# Antibody mutations against an acetylserotonin O-methyltransferase dimerisation domain

This site asks an antibody to satisfy opposite charges and exposed backbone within a small area. The target, an acetylserotonin O-methyltransferase dimerisation domain-containing protein from Chloroflexota, presents helices and a short loop where acids, arginines and hydrophobic side chains lie close together. All structures and outcomes here came from a model's prediction of the interface, and none was measured in a laboratory.

Target sequence: MSTNNGNNCHPQKDIDLDLLIFIERYATNLLKWDILTFFGHHPNNQQTAQDIALEIGRSYRAIRPELGDLAMLGILNKFDNHNQPKYQLTSNPALRSLTLKFSRGKPSVSSLQDRAFIS

Starting antibody Fv: VH: EVQLVESGGGLVQPGRSLRLSCTTSGFTLSSYAMSWFRQAPGKGLEWVGFIRTKGSGGTAEYAAFVKGRFTISRDDSRSIAYLQMTSLKPEDTAVYYCSRPGENGDRFGYWGQGTLVTVSS VL: DILMTQTPLSLSVTPGQPASISCKSSQSLLLSDGDSLLYWYLQKPGQSPQLLIYELDVRASGVPERFSGSGSGTDFTLKIRRVEAEDVGVYYCMQSLQDQPTFGQGTKVEIK

Co-folded model of the target and the binder:
């Protein structure tokens, strides 16, 4: 199996408008995409930027402001912890459900929009 | 003690395949993203790619020059990361290193000693 | 890709004298919070790279105080206040702002 194809995808089929709005609001760059994917796989974890960075293969300095932005947008909760804030996925059930859906049903076919977004 | 040991290098003909192993110890591999680098003889360092933890989706990213020919994978139960190379070219001749993030979250804090891959007729 | 350019490519230094290595990036490495994702590595002869300075100017654990990093935006400098024999090797700057990190070409430091 392998579906790293530039071939057919499911973007036109069963378009989930709530998921599209979620992506447009929260997954606005590749770092936020990786952070939200992490929390979709660990919806109950409370983690520092450093802990998250080790797993997603990014610089913790690069993801720290993105974590802050996501907390200000309300998709993450931020907790004080000795100058190393911890972050956790919101308790909002609708946003939690969308985050889980995002992380598991991520756009598997690389759309041209996602590629233009990387640059 | 954190240790990374690359193996599987050697002489191969162009067009052939080779799999490199990064055997790790002194830490829990499943908790860390892992990177590969290379260094052609007498040249500088070049990032090859990395693989995220399975808890972060298990996906890999590659430098533009190697995407499509190389695959990075991990076997957390055996504490081994892999670099599968196919369609090897003479310009792939290099010492290959694996790397783990450092304790402070710096991206490439620990490095192995490297394994030499020579692609030549 | 962010291009990293180091100068000089080679230095020959008398022990006890200072050394300075320049690194320029083709794009700003500055984050919104004022930090820069610029790193310095040292590769001693026959060894793998080792982290020297991370995030522009923070010395990694065990790195002597004679090493210091500085810079702004696109222009960065590594300084060795008093070069010692153990400091020989190739020094690389690296950016980690993008998904794909890139290195400078390296600066070989030798003792006269």
């Amino acid at each position: 199996m392998s579906t790293n194809n530039g071939n057919n995808c499911h973007p036109q089929k069963d378009i989930d408008l709530d998921l599209l709005i979620f992506i447009e609001r929260y997954a606005t760059n590749l770092l936020k995409w990786d952070i939200l994917t992490f929390f979709g796989h660990h919806p109950n974890n409370q983690q520092t930027a450093q802990d998250i960075a080790l797993e997603i293969g990014r610089s913790y300095r690069a993801i720290r402001p993105e974590l802050g932005d996501l907390a200000m947008l309300g998709i993450l909760n931020k907790f004080d912890n000795h100058n190393q804030p911890k972050y956790q996925l919101t308790s909002n059930p609708a946003l939690r459900s969308l985050t889980l859906k995002f992380s598991r049903g991520k756009p598997s076919v690389s759309s041209l929009q996602d590629r233009a977004f990387i640059s | 003690e954190v240790q990374l040991v690359e193996s599987g290098g050697g002489l191969v003909q162009p067009g052939r395949s080779l799999r490199l192993s990064c055997t790790t110890s002194g830490f829990t591999l499943s908790s860390y993203a892992m990177s590969w680098f290379r260094q052609a003889p007498g040249k500088g360092l070049e990032w090859v790619g990395f693989i995220r933890t399975k808890g972060s989706g298990g996906t890999a990213e590659y430098a533009a020059f190697v995407k499509g020919r190389f695959t990075i994978s991990r076997d957390d139960s055996r504490s081994i990361a892999y670099l599968q190379m196919t369609s090897l070219k003479p310009e792939d001749t290099a010492v290959y290193y694996c790397s783990r993030p450092g304790e402070n979250g710096d991206r490439f804090g620990y490095w192995g000693q490297g394994t030499l891959v020579t692609v030549s007729s | 890709d962010i291009l990293m350019t180091q100068t000089p490519l080679s230095l020959s230094v008398t022990p006890g004298q200072p050394a300075s290595i320049s690194c320029k990036s083709s794009q700003s490495l500055l984050l919104s919070d004022g930090d820069s994702l610029l790193y310095w590595y040292l590769q001693k002869p026959g060894q793998s790279p080792q982290l020297l300075i991370y995030e522009l100017d923070v010395r990694a654990s065990g790195v002597p105080e004679r090493f210091s990093g500085s810079g702004s935006g696109t222009d960065f400098t590594l300084k060795i206040r008093r070069v010692e024999a153990e400091d020989v090797g190739v020094y690389y700057c690296m950016q980690s702002l993008q998904d794909q990190p890139t290195f400078g070409q390296g600066t070989k430091v030798e003792i006269k």

Numbering is sequential along each chain. Each mutant was compared with the parent sequence, meaning the best design up to that point.

## Heavy-chain S31R and R107M

Heavy-chain S31, in CDR-H1, grazed target L54 and E55. Heavy-chain R107, in CDR-H3, hydrogen-bonded to the backbone of target G57 and lay against the similarly charged R58. The double mutant was a better predicted binder and became the parent sequence.

R31 remained peripheral, while M107 rested on target G57, R58 and S59. Light-chain D99 lost its salt bridge to target R58. Relief of charge repulsion may have helped, but neither mutation was tested alone.

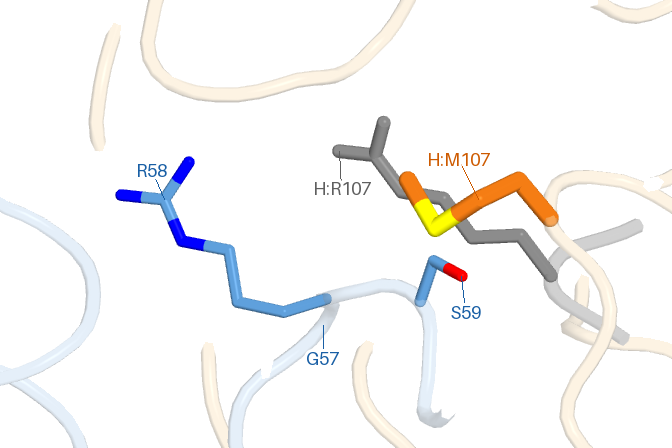
Heavy-chain R107M beside target G57, R58 and S59, with the old side chain gray, the new one orange and target residues blue. Dashes in these pictures mark polar contacts in a single prediction; the description keeps to bonds found in a majority of the models.

## Heavy-chain G102N

Heavy-chain G102, in CDR-H3, had only a glancing contact with target L54. Predicted affinity was higher with asparagine, which was carried forward. N102 hardly reached L54 either, so the contacts did not explain the gain.

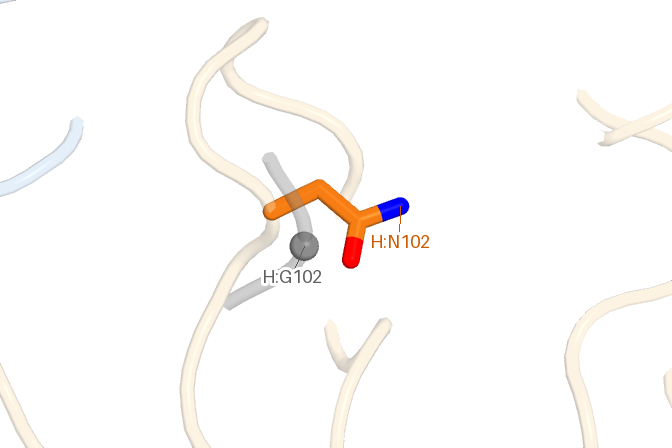
Heavy-chain G102N, with no target residue near enough to draw.

## Heavy-chain S56G

Heavy-chain S56, in CDR-H2, brushed target T37, F38, H41, E55 and I56. Glycine was predicted to be advantageous and joined the parent sequence. It skimmed the same residues except H41, so the benefit may have come from reduced crowding or a backbone turn that glycine adopts more easily.

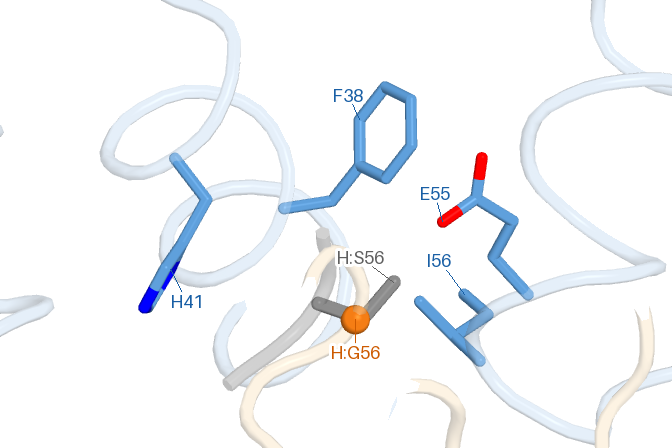
Heavy-chain S56G near target F38, H41, E55 and I56.

## Heavy-chain N102F and M107R, light-chain D35V

Heavy-chain N102 scarcely met target L54, and M107 lay along target G57, R58 and S59. Light-chain D35, in CDR-L1, formed a salt bridge with target R61. The mutant was predicted to bind more tightly, and all three mutations were kept.

F102 stayed marginal, the restored R107 regained its hydrogen bond to the G57 backbone, and V35 leaned on R61. Arginine has a hydrocarbon stem that can accommodate such a nonpolar neighbor. No mutation could be credited individually, but the return of R107 weakened the earlier repulsion argument.

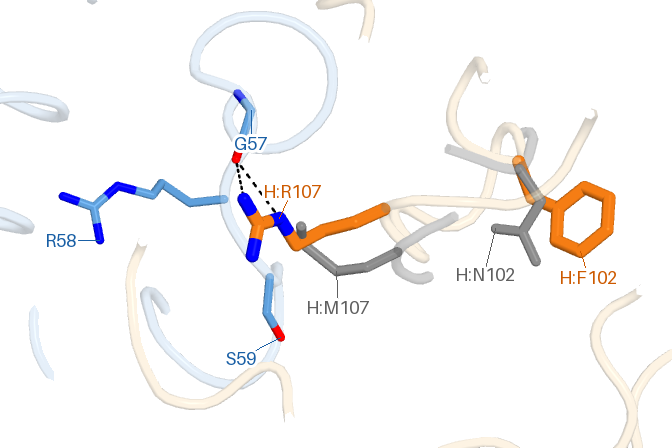
Heavy-chain M107R and N102F with target G57, R58 and S59.

## Heavy-chain A33M, light-chain S96T

Heavy-chain A33, in CDR-H1, shared a backbone-to-backbone hydrogen bond with target L54. Light-chain S96, in CDR-L3, just reached target S59. This pair was predicted to be severely damaging and was discarded.

The model could not place the antibody reliably. Methionine may have been too large for so close a backbone approach, although S96T could have contributed.

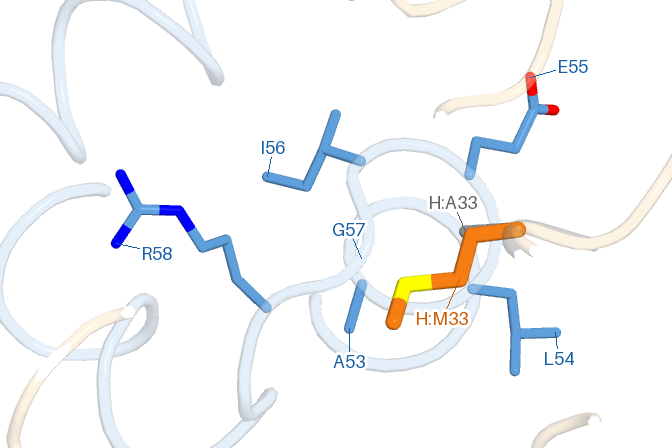
Heavy-chain A33M overlaid on the parent's pose, beside target A53 through R58.

## Heavy-chain K54R, G55F and R107F

In CDR-H2, heavy-chain K54 grazed target H41, and the G55 backbone hydrogen-bonded to target H42. Heavy-chain R107 bonded to the target G57 backbone and lay against R58 and S59. Predicted affinity was far lower, so the parent sequence stood.

R54 found no stable partner. F55 kept the H42 bond and added packing on target F38, H42 and E55, while F107 retained packing without the G57 bond. Heavy-chain A33 and P101 both lost their hold on target L54, suggesting that the added bulk shifted the interface.

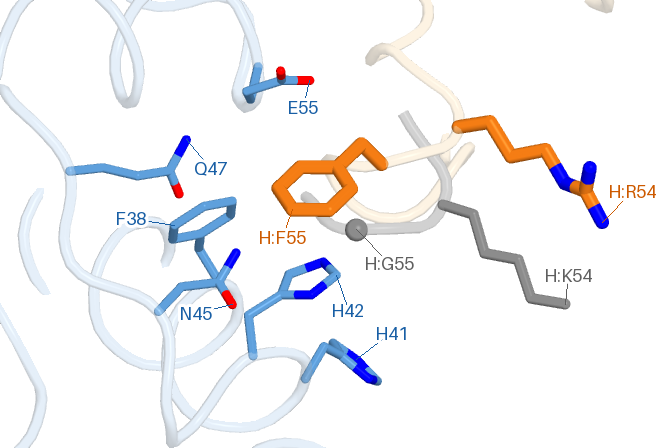
Heavy-chain G55F and K54R near target F38, H41, H42 and E55.

## Heavy-chain G57D

Heavy-chain G57, in CDR-H2, lightly touched target T37 and H41. Aspartate gave a much poorer predicted binder and was dropped.

D57 pressed against both residues, but hydrogen bonds disappeared between heavy-chain R107 and target G57, and between light-chain E55 and target Y60. Adding a charged side chain without a salt-bridge partner may have displaced the loop and disturbed the wider fit.

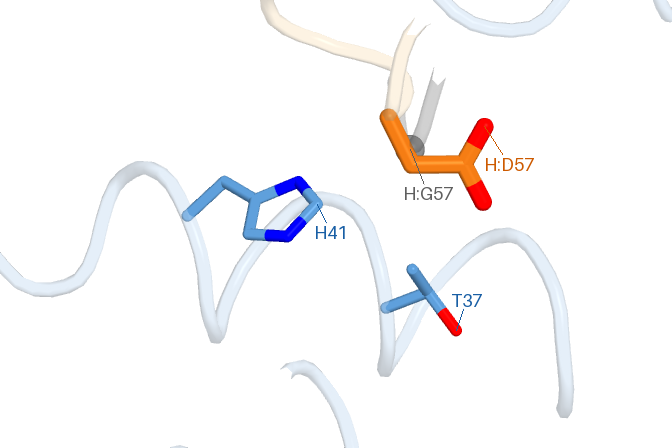
Heavy-chain G57D beside target T37 and H41.

## Heavy-chain A33I, light-chain V35D

Heavy-chain A33 made its backbone bond to target L54, and light-chain V35 rested on target R61. The mutant was predicted to bind far more weakly and was not retained.

No dependable binding orientation emerged. Earlier designs had accommodated light-chain D35, making the branched isoleucine the likelier cause.

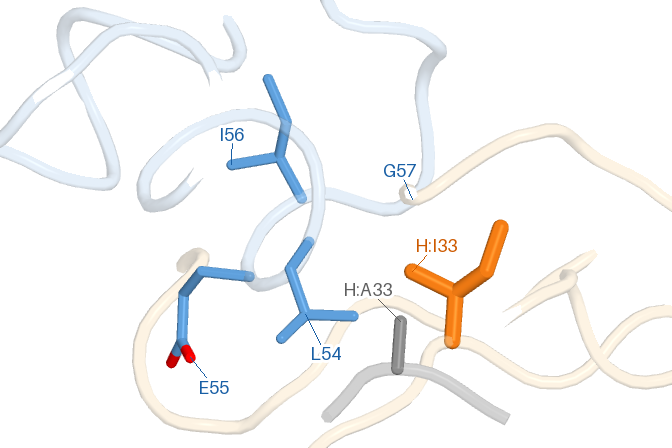
Heavy-chain A33I near target L54, E55, I56 and G57.

## Light-chain D99T

Light-chain D99, in CDR-L3, packed against target R58 and formed a salt bridge with it. Threonine left predicted affinity essentially unchanged, and the parent sequence was kept. T99 hydrogen-bonded to R58, suggesting that a neutral polar partner sufficed.

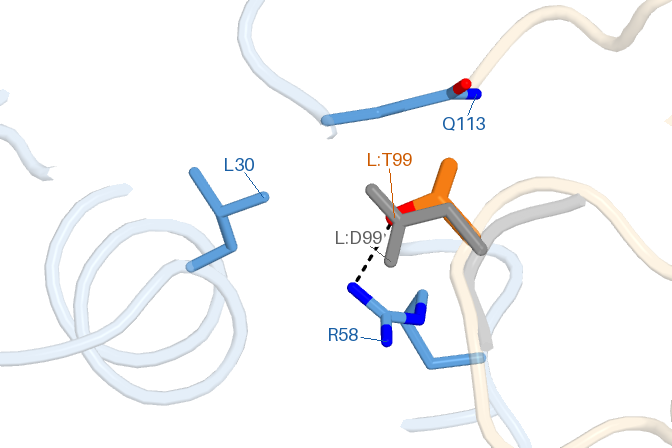
Light-chain D99T with target L30, R58 and Q113.

## Heavy-chain R31Y, light-chain L37W

Heavy-chain R31 skimmed target L54 and E55, while light-chain L37, in CDR-L1, sat against target A62. The combination was predicted to be strongly damaging and was set aside.

Y31 remained peripheral, and W37 spread across target S59, R61 and A62. Light-chain L31 lost target R61, light-chain E55 lost its bond to Y60, and heavy-chain R107 lost S59. The large ring may have crowded its neighbors, though R31Y was not excluded as a cause.

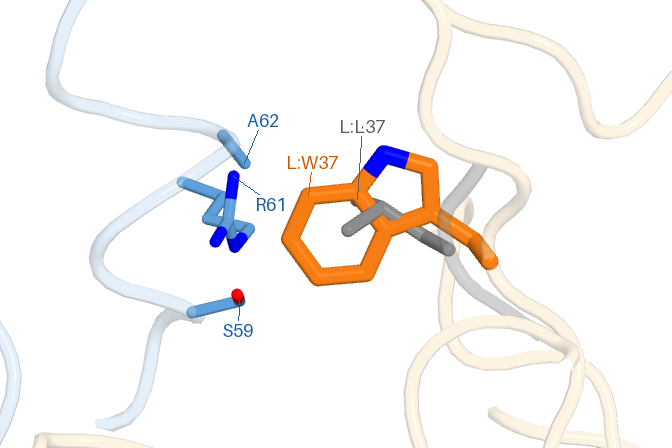
Light-chain L37W beside target S59, R61 and A62.

## Light-chain L31I and L37F

These CDR-L1 leucines contacted target R61 and A62, respectively. The mutant was a poorer predicted binder, leaving the parent sequence in place.

I31 had no persistent contact, whereas F37 reached both target residues. Heavy-chain E61 gained a salt bridge to target R58 but approached the like-charged D34. The leucines' shapes probably suited this helix better, although their roles were not separated.

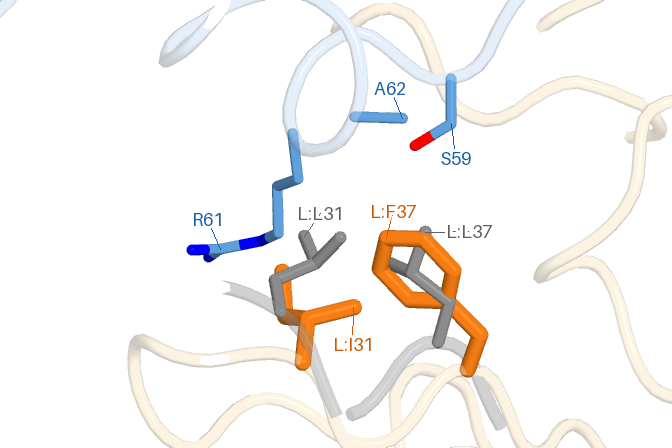
Light-chain L37F and L31I near target S59, R61 and A62.

## Heavy-chain A33I and R52D, light-chain D33N

Heavy-chain A33 bonded to the target L54 backbone. Heavy-chain R52, in CDR-H2, paired with target D34 and both packed against I56 and bonded to its backbone, despite the nearby R58. Light-chain D33 formed a salt bridge with target R61. Predicted affinity fell sharply, and the mutations were abandoned.

The complex was again unresolved, as with every enlargement of heavy-chain A33. Placing an acid opposite D34 and neutralizing a partner of R61 may have compounded the problem.

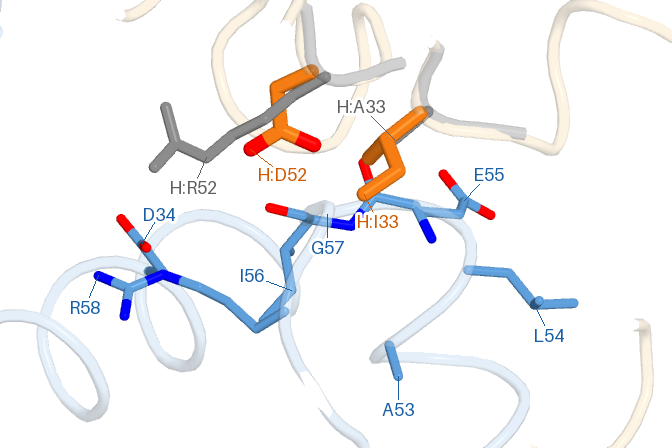
Heavy-chain R52D and A33I overlaid on the parent's pose, with target D34 and A53 through R58.

## Heavy-chain F50M and G56Y, light-chain L37M

Heavy-chain F50 rested on target G57, and heavy-chain G56 grazed target T37, F38, E55 and I56. Light-chain L37 contacted target A62. This mutant was predicted to bind much more weakly and was not adopted.

M50 stayed on G57, and M37 moved to target R61. Y56 packed extensively and hydrogen-bonded to target D34 and H41. However, heavy-chain T53 and R107 each lost a bond to the target backbone. Tyrosine may have wedged the surfaces apart, consistent with glycine's earlier advantage, but the methionines could share responsibility.

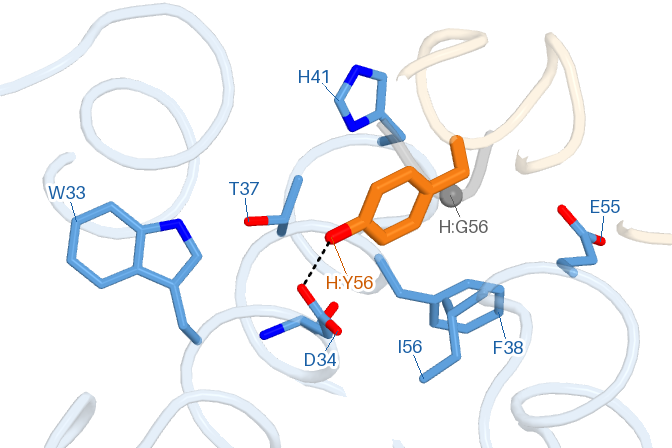
Heavy-chain G56Y among target D34, T37, F38, H41, E55 and I56.

## Light-chain V35Y

Light-chain V35 lay against target R61. Tyrosine was predicted to be tolerated, with no clear gain, so valine stayed. Y35 also packed on R61, while light-chain D33 lost its salt bridge there. This position apparently had room for a ring.

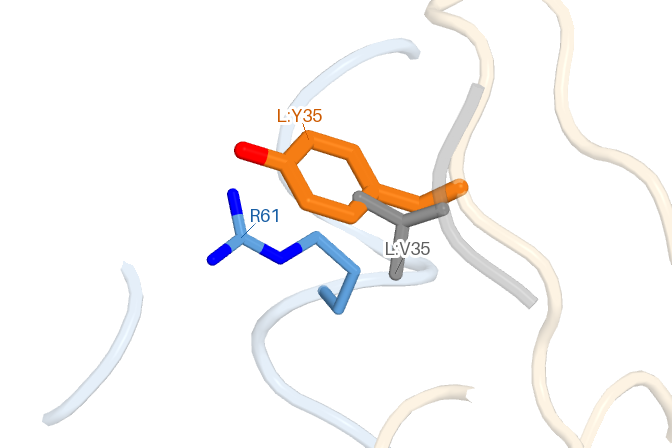
Light-chain V35Y beside target R61.

## The resulting design

The best design carried heavy-chain S31R, S56G and G102F with light-chain D35V. It was a far better predicted binder than the starting antibody, with a confidently modelled interface.

Final sequence: VH: EVQLVESGGGLVQPGRSLRLSCTTSGFTLSRYAMSWFRQAPGKGLEWVGFIRTKGGGGTAEYAAFVKGRFTISRDDSRSIAYLQMTSLKPEDTAVYYCSRPFENGDRFGYWGQGTLVTVSS VL: DILMTQTPLSLSVTPGQPASISCKSSQSLLLSDGVSLLYWYLQKPGQSPQLLIYELDVRASGVPERFSGSGSGTDFTLKIRRVEAEDVGVYYCMQSLQDQPTFGQGTKVEIK

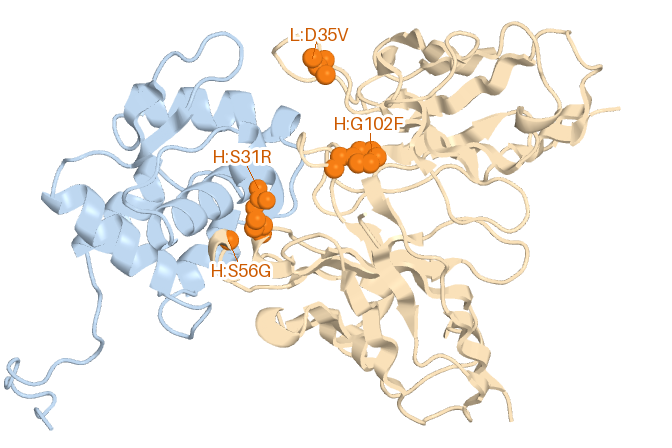
The final complex, with the target pale blue, the antibody pale orange and side chains that differ from the start as orange spheres.

## What the target wants

The predictions favored a close fit to the target backbone from L54 to G57, supplied by heavy-chain A33, R52, T53 and R107. Heavy-chain Y32 and P101 covered target L54, F50 covered G57, and R52 answered the charge of D34. Small residues were preferred at heavy-chain 33 and glycines at 55 to 57, with the evidence isolated only at 56 and 57.

Target R58 accepted an acid or a neutral hydrogen-bonding residue at light-chain 99. Around target R61 and A62, the favored arrangement combined light-chain acids D33 and E55 with leucines at 31 and 37 and valine or tyrosine at 35.

The predictions argued against bulk at heavy-chain 33, in the CDR-H2 glycine turn or at light-chain 37, and against aspartate at heavy-chain 57. Extra packing did not pay when it came at the expense of existing backbone hydrogen bonds.